# Substitutions in a nanobody against an EthD domain protein

An isoleucine on a helix, set among charged and polar neighbours, marked the centre of this site on an EthD domain-containing protein from unclassified Chloroflexota. The binder was a nanobody. All structures and binding effects described here were computed, and none was measured.

Target sequence: MIKVVAMYSLPEGTDPEEFWKFHTEIHASDIKKAYGPRVKKYVINRVTRIIKGELKLFAIMETWFDNEEELAEADKAAKAARAASGKTVVDDFASRVTGSFRAIVEEKEIKL

Starting nanobody: QVKLQESGGGLVQPGGSLRLSCASSVPNVIIYLMGWYRQAPGKQRELVAGIAYFGGPDYADSVKGRFTISRDDAKNTVFLQMNSLTTEDTAVYYCNANVVKNLDHYDYWGQGTQVTVSS

A model of the two together, with the target as the first chain:
């Protein structure tokens, strides 16, 4: 199982409460439909307060897939699927955010 | 359940105008996309105009500049202002709502309202 971490900021003037609703209800539904059973878990973390650092992130996302082939097929599906805007699911979301980052990560739990 | 009720159809002369409305009877769902489709006799149902929850309106090429879709979110109502009507606009017009419930999409349709454009 592999994990993907992504994060983004909002453009100035974006209502954060409306965007949180958009991401967790509208965009998430597009992702569920496009990824189908390939995505095993999808967690969306809203940054409520920055304790330290210069990055002005709005959200941090975590997704899990069985392997990199499943991730690639899921991404292909999201690049082909249409959002309500008429853009692809990927392009629609990208057009609404700034400072995006996305990486495959190695997860290691440190037992305390 | 979502229930949709269209109104505003009727008979109009070429060049005339009509305003359709579609009221949704269901609170507590997220409306992803609302729109209008039409079906003329012997033809397939086609998209006329749609309006997304987070987005602007979209139109079929055949109606751009003549039709305007709008919504009143407070009343879960969508409107279609139809101007400069021609006989080719004669059809049954259906309201559609695509809603999201538990991240799944569901389509709901109204019963349709007849629009007839004739001399």
């Amino acid at each position: 199982m592999i994990k993907v971490v992504a994060m983004y900021s909002l453009p100035e003037g974006t209502d954060p409460e409306e965007f949180w609703k958009f991401h967790t209800e509208i965009h998430a539904s597009d992702i569920k439909k496009a990824y189908g059973p390939r995505v095993k878990k999808y967690v969306i973390n809203r940054v409520t307060r920055i304790i330290k650092g210069e990055l002005k992130l709005f959200a941090i996302m975590e997704t899990w897939f069985d392997n990199e082939e499943e991730l690639a097929e899921a991404d292909k599906a999201a690049k082909a699927a249409r959002a309500a805007s008429g853009k692809t699911v990927v392009d629609d979301f990208a057009s609404r955010v700034t400072g995006s980052f996305r990486a495959i990560v190695e997860e290691k739990e440190i037992k305390l | 359940q979502v229930k949709l009720q269209e109104s505003g159809g009727g008979l109009v002369q070429p060049g005339g105008s009509l305003r359709l409305s579609c009221a949704s009877s269901v609170p507590n769902v997220i409306i992803y996309l609302m729109g209008w489709y039409r079906q003329a006799p012997g033809k397939q149902r086609e998209l006329v105009a749609g309006i997304a929850y987070f987005g602007g309106p979209d139109y079929a090429d055949s109606v751009k500049g003549r039709f305007t879709i709008s919504r009143d979110d407070a009343k879960n109502t969508v409107f279609l202002q139809m101007n400069s009507l021609t006989t080719e606009d004669t059809a049954v017009y259906y309201c559609n709502a695509n809603v999201v419930k538990n991240l799944d999409h569901y389509d709901y349709w109204g019963q349709g309202t007849q629009v007839t454009v004739s001399s």

Numbering runs sequentially along each chain, without an antibody scheme. Residues belong to the nanobody unless marked as the target's. At the start, the CDR1 and CDR2 loops gathered around that isoleucine, target I26, while CDR3 lay against target A28, S29 and K32. Each variant was built on and compared with the reference, the best design up to that point, and its substitutions were discarded unless stated otherwise.

1. Y53F removed the hydroxyl from a CDR2 tyrosine that rested on target I26. Computed binding went down. The phenylalanine still touched that isoleucine, so the contacts did not explain the loss.

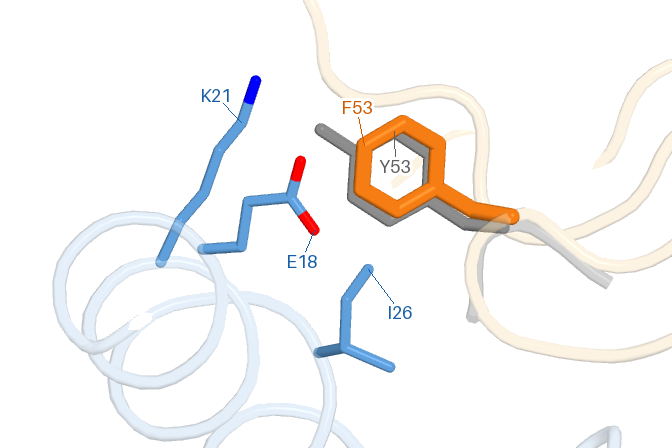
Y53F is shown with the old side chain in gray, the new one in orange, and target E18, K21 and I26 in blue. These views use one predicted model apiece and draw its polar contacts as dashes; some don't hold up in repeat predictions, and the text doesn't count them.

2. I30K, F54L and V100S altered all three loops. I30 had touched target E25 and I26, F54 target E18, F22, I26 and R96, and V100 target S29. Predicted binding was far weaker. No reliable pose emerged; the loss of hydrophobic surface along the helix was a plausible cause, but no single substitution could be blamed.

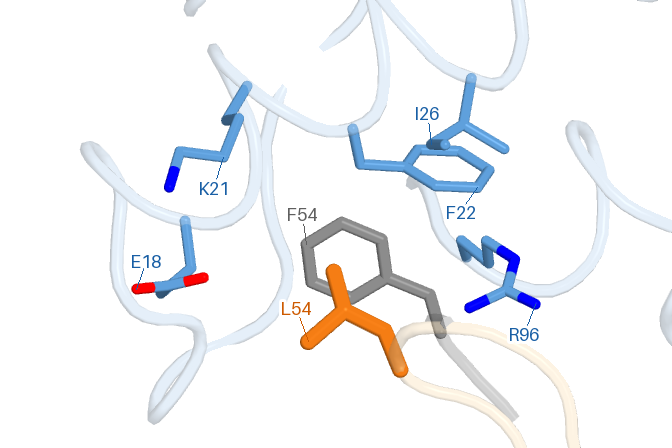
F54L is overlaid on the earlier design's pose, near target E18, F22, I26 and R96.

3. I30V shortened the CDR1 side chain beside target E25 and I26, and V100N put an amide where valine had met target S29. The variant was predicted to bind far worse. It could not be placed with confidence. One possible reason was that asparagine costs more than valine to remove from water.

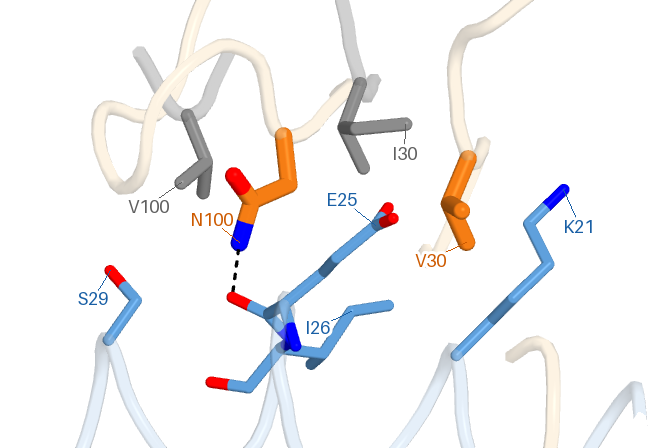
V100N and I30V appear with target K21, E25, I26 and S29.

4. I30H, Y32N and Y53S made residues around target I26 more polar. Y32 had also hydrogen-bonded to target D30 and the backbone of target A84. The combination was predicted to be neutral. Of the new residues, only N32 held a steady contact, with target I26. However, V100 now reached that isoleucine and H105 bonded to target D30, so CDR3 may have compensated.

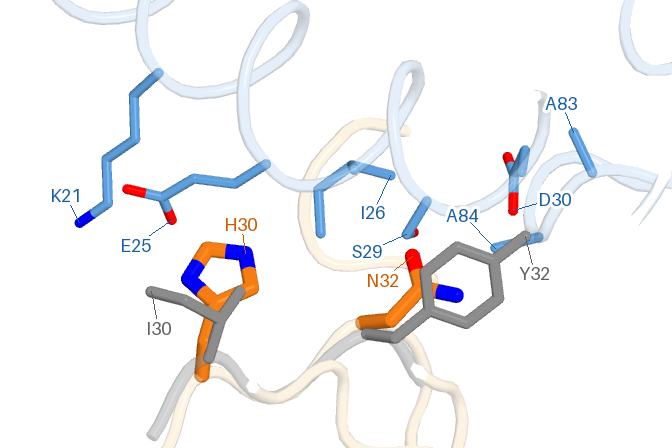
Y32N and I30H are drawn near target E25, I26, D30 and A84.

5. N98E placed an acid at a CDR3 position with no steady target contact. Predicted binding was weaker. The model gave no dependable pose, leaving the cause unclear.

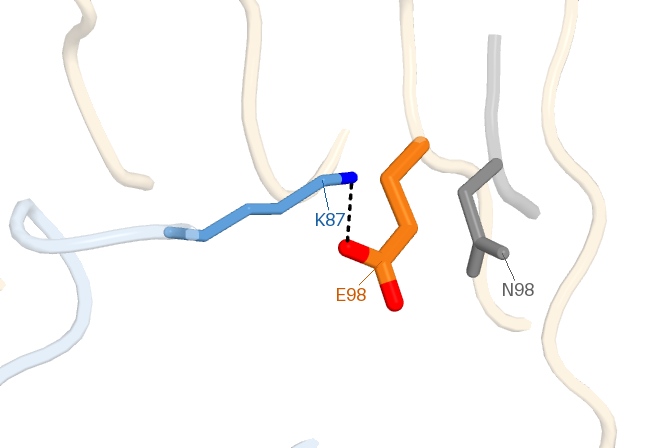
N98E is shown beside target K87.

6. Y32Q replaced the ring spanning target I26, D30 and A84, while N102D changed a CDR3 residue with a backbone hydrogen bond to target K32. By the model, this variant was less likely to bind. Q32 retained only target I26, and D102 merely grazed the target lysine. V100 moved from target S29 to I26 and H105 bonded to target D30, apparently too little to offset the lost bonds.

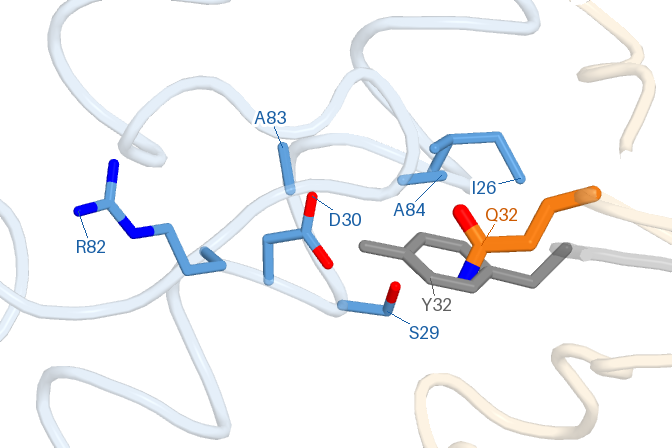
Y32Q appears with target I26, S29, D30 and A84.

7. F54L, V100I and H105L put branched aliphatic side chains in place of the ring by target E18, F22 and I26 and the CDR3 residues on target S29. Computed binding was about unchanged. L54 lost target I26 and L105 had no steady partner, but I100 reached target I26, Y53 met target F22, and L103 made a backbone bond to target S29. Gains and losses seemed to balance.

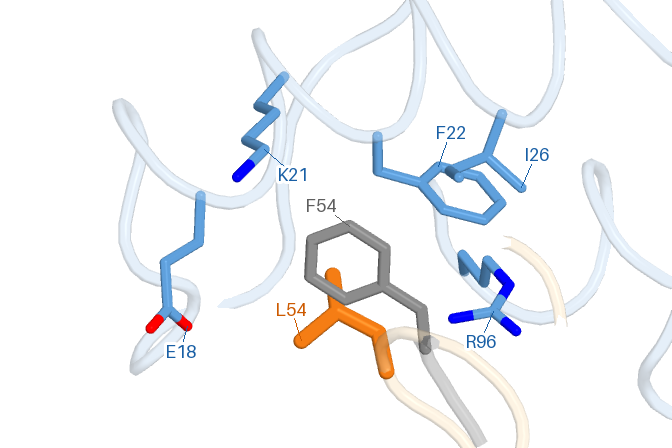
F54L is drawn among target E18, F22, I26 and R96.

8. D104G removed the CDR3 carboxylate that formed a salt bridge with target K32. It was predicted to be deleterious. No pose was trustworthy, but losing the charge pair, loosening the loop with glycine, or both could have been responsible.

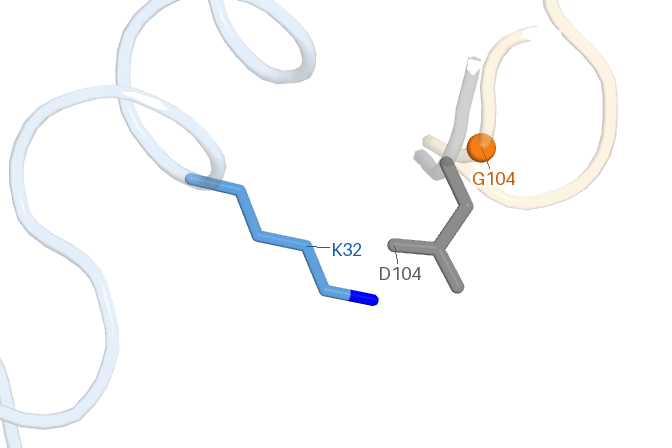
D104G is shown next to target K32.

9. I30T, N102G and D104Q changed the isoleucine on target E25 and I26 along with the residues bonded to target K32. Computed binding went down sharply. The complex was too uncertain to read. Glutamine cannot form a salt bridge, which may have contributed alongside the other substitutions.

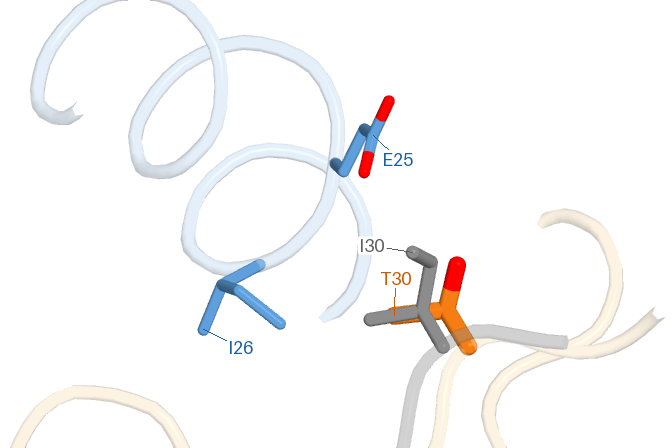
I30T is overlaid on the earlier design's pose, beside target E25 and I26.

10. Y32K replaced the tyrosine bonded to target D30 and A84, and H105Q the histidine bonded to target S29. The pair was predicted to bind better and became the reference. Nanobody K32 formed a salt bridge with target D30 while still lying against target I26, and Q105 hydrogen-bonded to target S29 and D30. Lysine plausibly suited this spot by offering a hydrocarbon stem and a positive tip. The pose also shifted: Y53 gained target E18 and F22, F54 traded target I26 for F19, and A52 left target A84.

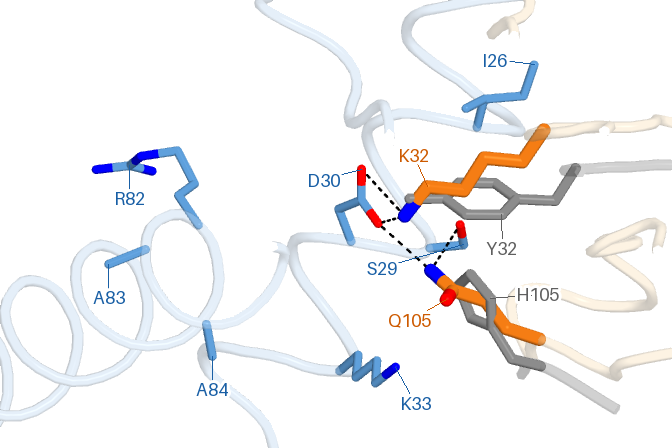
Y32K and H105Q appear with target I26, S29, D30 and A84.

11. I30V, now alone, trimmed the side chain touching target E25 and I26. Predicted binding stayed about level. Valine contacted target K21 and I26, suggesting that a smaller branched residue served equally well.

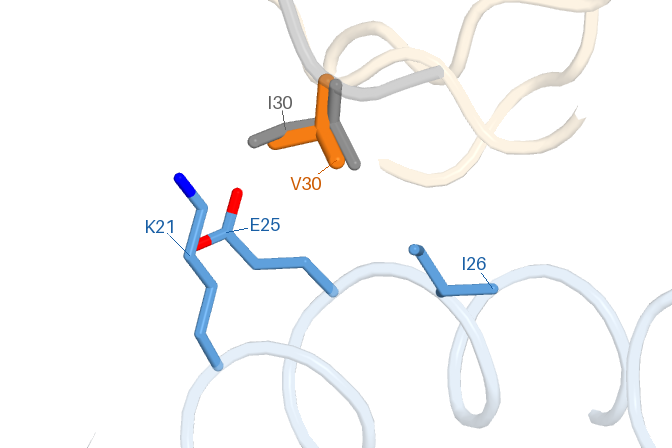
I30V is drawn with target K21, E25 and I26.

12. G50K added a long, charged side chain at a CDR2 position lacking a steady contact. It was predicted to be neutral. K50 only brushed target A84. In a shifted pose, nanobody K32 and L33 met that alanine, while Y53 and F54 lost packing against target F22 and R96 respectively, perhaps an even exchange.

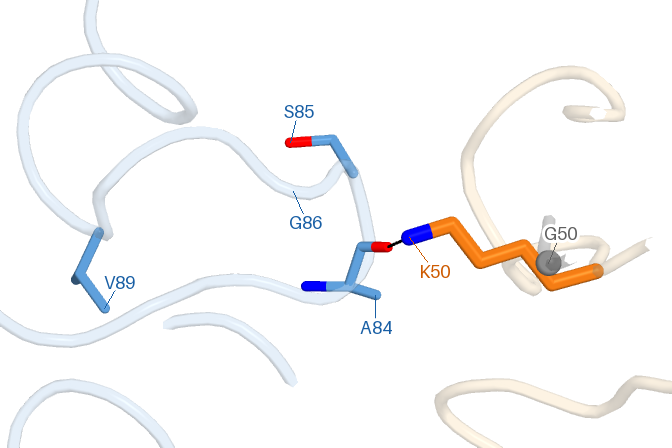
G50K is shown near target A84, S85, G86 and V89.

13. I30V, beside target E25 and I26, was paired with Q105H, which reverted the glutamine bonded to target S29 and D30. The variant was predicted to bind worse. Since I30V alone had been neutral, histidine was the likelier cause. Yet it bonded to the same target residues, so the contacts did not reveal why glutamine was preferred.

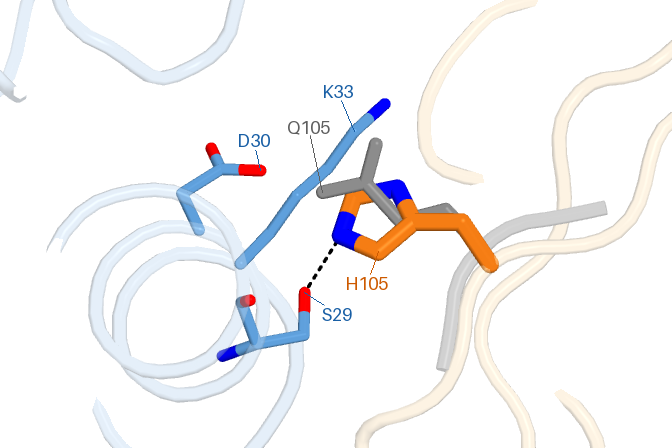
Q105H appears with target S29, D30 and K33.

14. G56D put a carboxylate on a CDR2 residue that had no steady partner. Computed binding went up, and the substitution was carried forward. D56 formed a salt bridge with target R96, though it also sat near the like charge of target D91. Y53 and F54 gained backbone bonds to target D91, F54 gave up its bond to target R96, and A52 met target V90. The new attractions probably outweighed the repulsion.

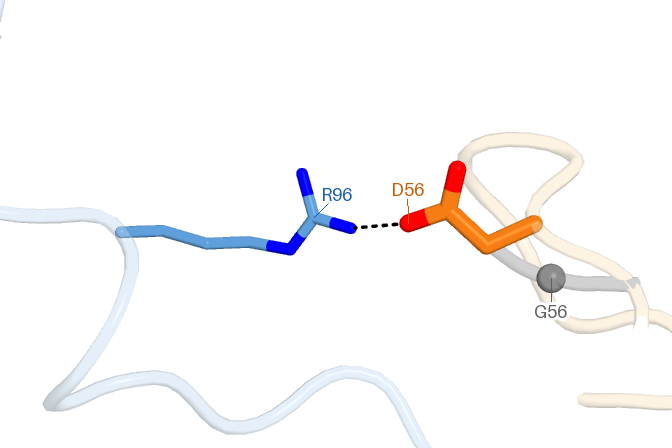
G56D is shown by target R96, with the old binder laid onto the new pose.

15. G50I, F54M and L103T came together. G50 had grazed target V89, F54 had nestled among target F19, F22, D91 and R96, and L103 had covered target A28 and S29. By the model, the variant was far less likely to bind. The pose shifted, M54 kept only target F22, and I50 found no steady partner, although T103 bonded to target K32. The loosened CDR2 contacts were a likely cause, whichever substitution produced them.

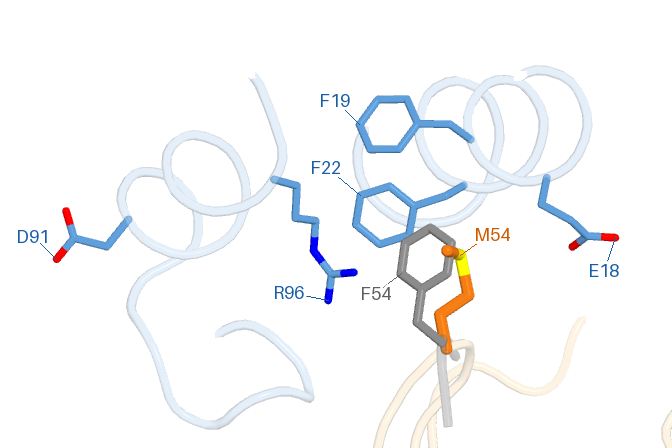
F54M is drawn among target E18, F19, F22, D91 and R96.

16. I30V and Y53F trimmed the isoleucine on target K21, E25 and I26 and the tyrosine bonded to target E18 and D91. Computed binding hardly moved. V30 kept the same partners. F53 lost the hydrogen bonds but lay against target E18, K21, F22 and I26, so ring packing may have sufficed.

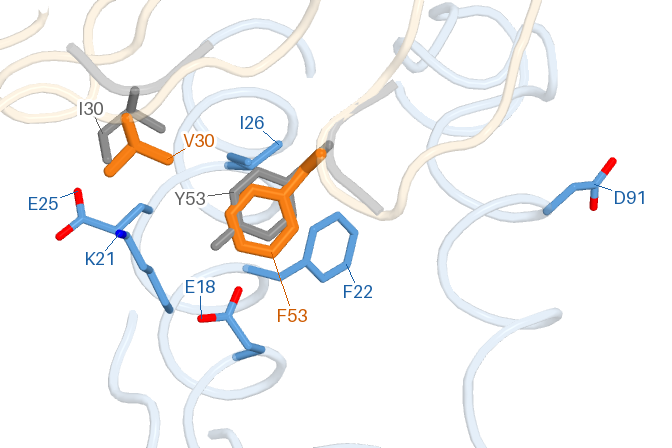
Y53F and I30V appear with target E18, K21, F22, E25 and I26.

17. I31V shortened a CDR1 residue that scarcely reached target I26, and Y53M removed the ring lying on target F22 and I26. The pair was predicted to be strongly deleterious. V31 had no steady contact, M53 only skimmed target I26, and neighbouring F54 lost target F19 and its backbone bond to target D91. The ring may have braced CDR2 in this pose, although Y53M was not tested alone.

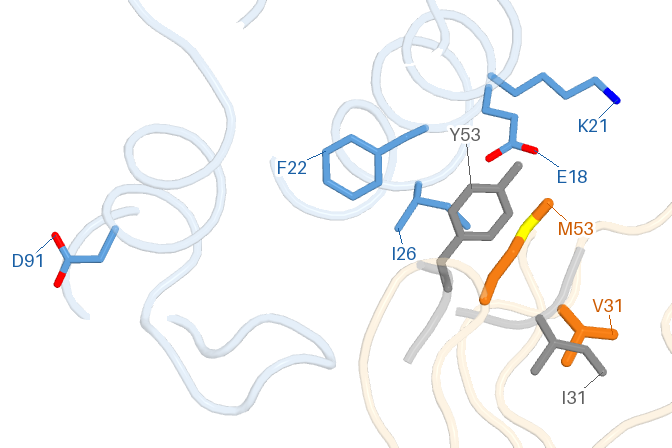
Y53M and I31V are shown near target E18, F22, I26 and D91.

18. I30V, A52S and N98E were combined. I30 had touched target K21, E25 and I26, A52 had rested on target V89 and V90, and N98 had no steady contact. Predicted binding was stronger, and all three entered the reference. V30 kept its partners, S52 hydrogen-bonded to target D91, and E98 formed a salt bridge with target K87. These polar links probably supplied the gain, though neither was isolated. N98E alone had lowered computed binding in variant 5, so its effect seemed to depend on the surrounding design.

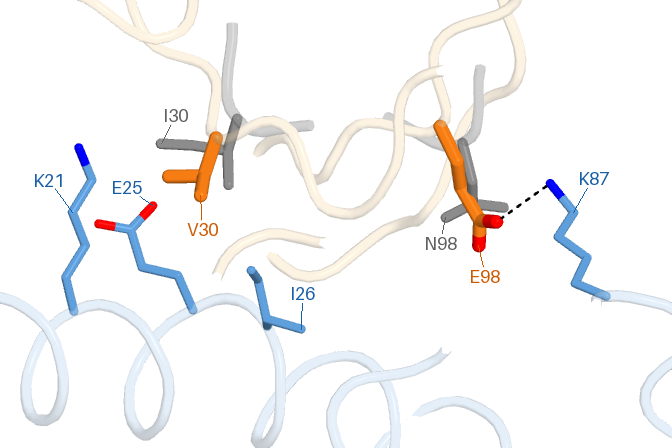
I30V and N98E are drawn with target K21, E25, I26 and K87.

19. Y53F, alone again, changed a tyrosine that now bonded to target E18 and D91 and rested on target F22 and I26. It was predicted to be neutral. F53 exchanged those bonds for packing against target E18 and K21. Unlike in variant 1, the ring seemed sufficient without its hydroxyl.

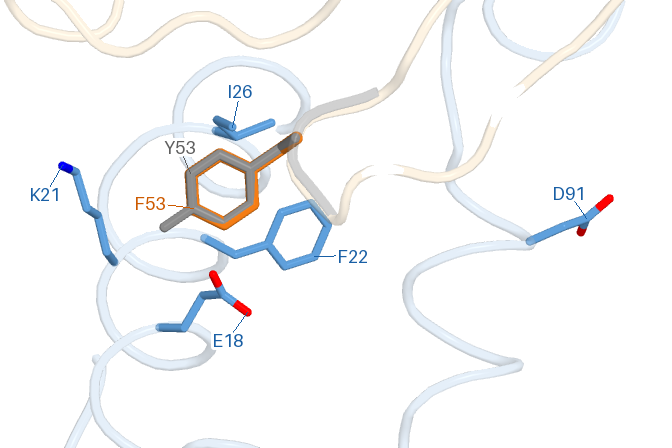
Y53F appears among target E18, K21, F22, I26 and D91.

The best design overall was variant 18, which carried I30V, Y32K, A52S, G56D, N98E and H105Q. It was predicted to bind far better than the starting nanobody, with a confidently modelled interface.

Final nanobody: QVKLQESGGGLVQPGGSLRLSCASSVPNVVIKLMGWYRQAPGKQRELVAGISYFGDPDYADSVKGRFTISRDDAKNTVFLQMNSLTTEDTAVYYCNAEVVKNLDQYDYWGQGTQVTVSS

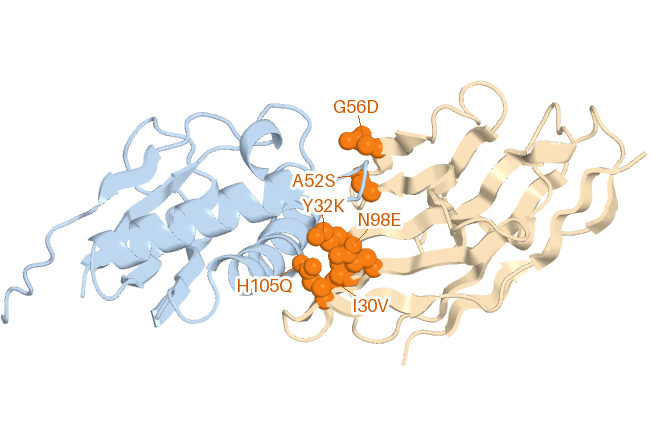
The final complex is shown with the target in pale blue, the nanobody in pale orange, and side chains that differ from the start as orange spheres.

For this target, the predictions favored a hydrophobic centre surrounded by matched charges and hydrogen bonds. Target I26 was covered by valine or isoleucine at nanobody positions 30 and 100 and by the lysine at 32. Aromatic rings at 53 and 54 extended the packing over target F22 and F19, with tyrosine or phenylalanine serving at 53 in the later designs.

Around that centre, the favored design paired nanobody K32 with target D30, D56 with target R96, E98 and D107 with target K87, D104 with target K32, and framework K75 with target E18. Glutamine at 105 bonded to target S29 and D30, and serine at 52 to target D91. Among the added charges, only D56 improved predicted binding as a lone substitution.

The predictions argued against removing the acid at 104 or returning to histidine at 105. They also disfavored combinations that put a polar residue at 100 or methionine at 53 or 54, though those effects were never isolated. Because Y53F and N98E fared differently as the design changed, a substitution rejected in one setting could be worth testing again in another.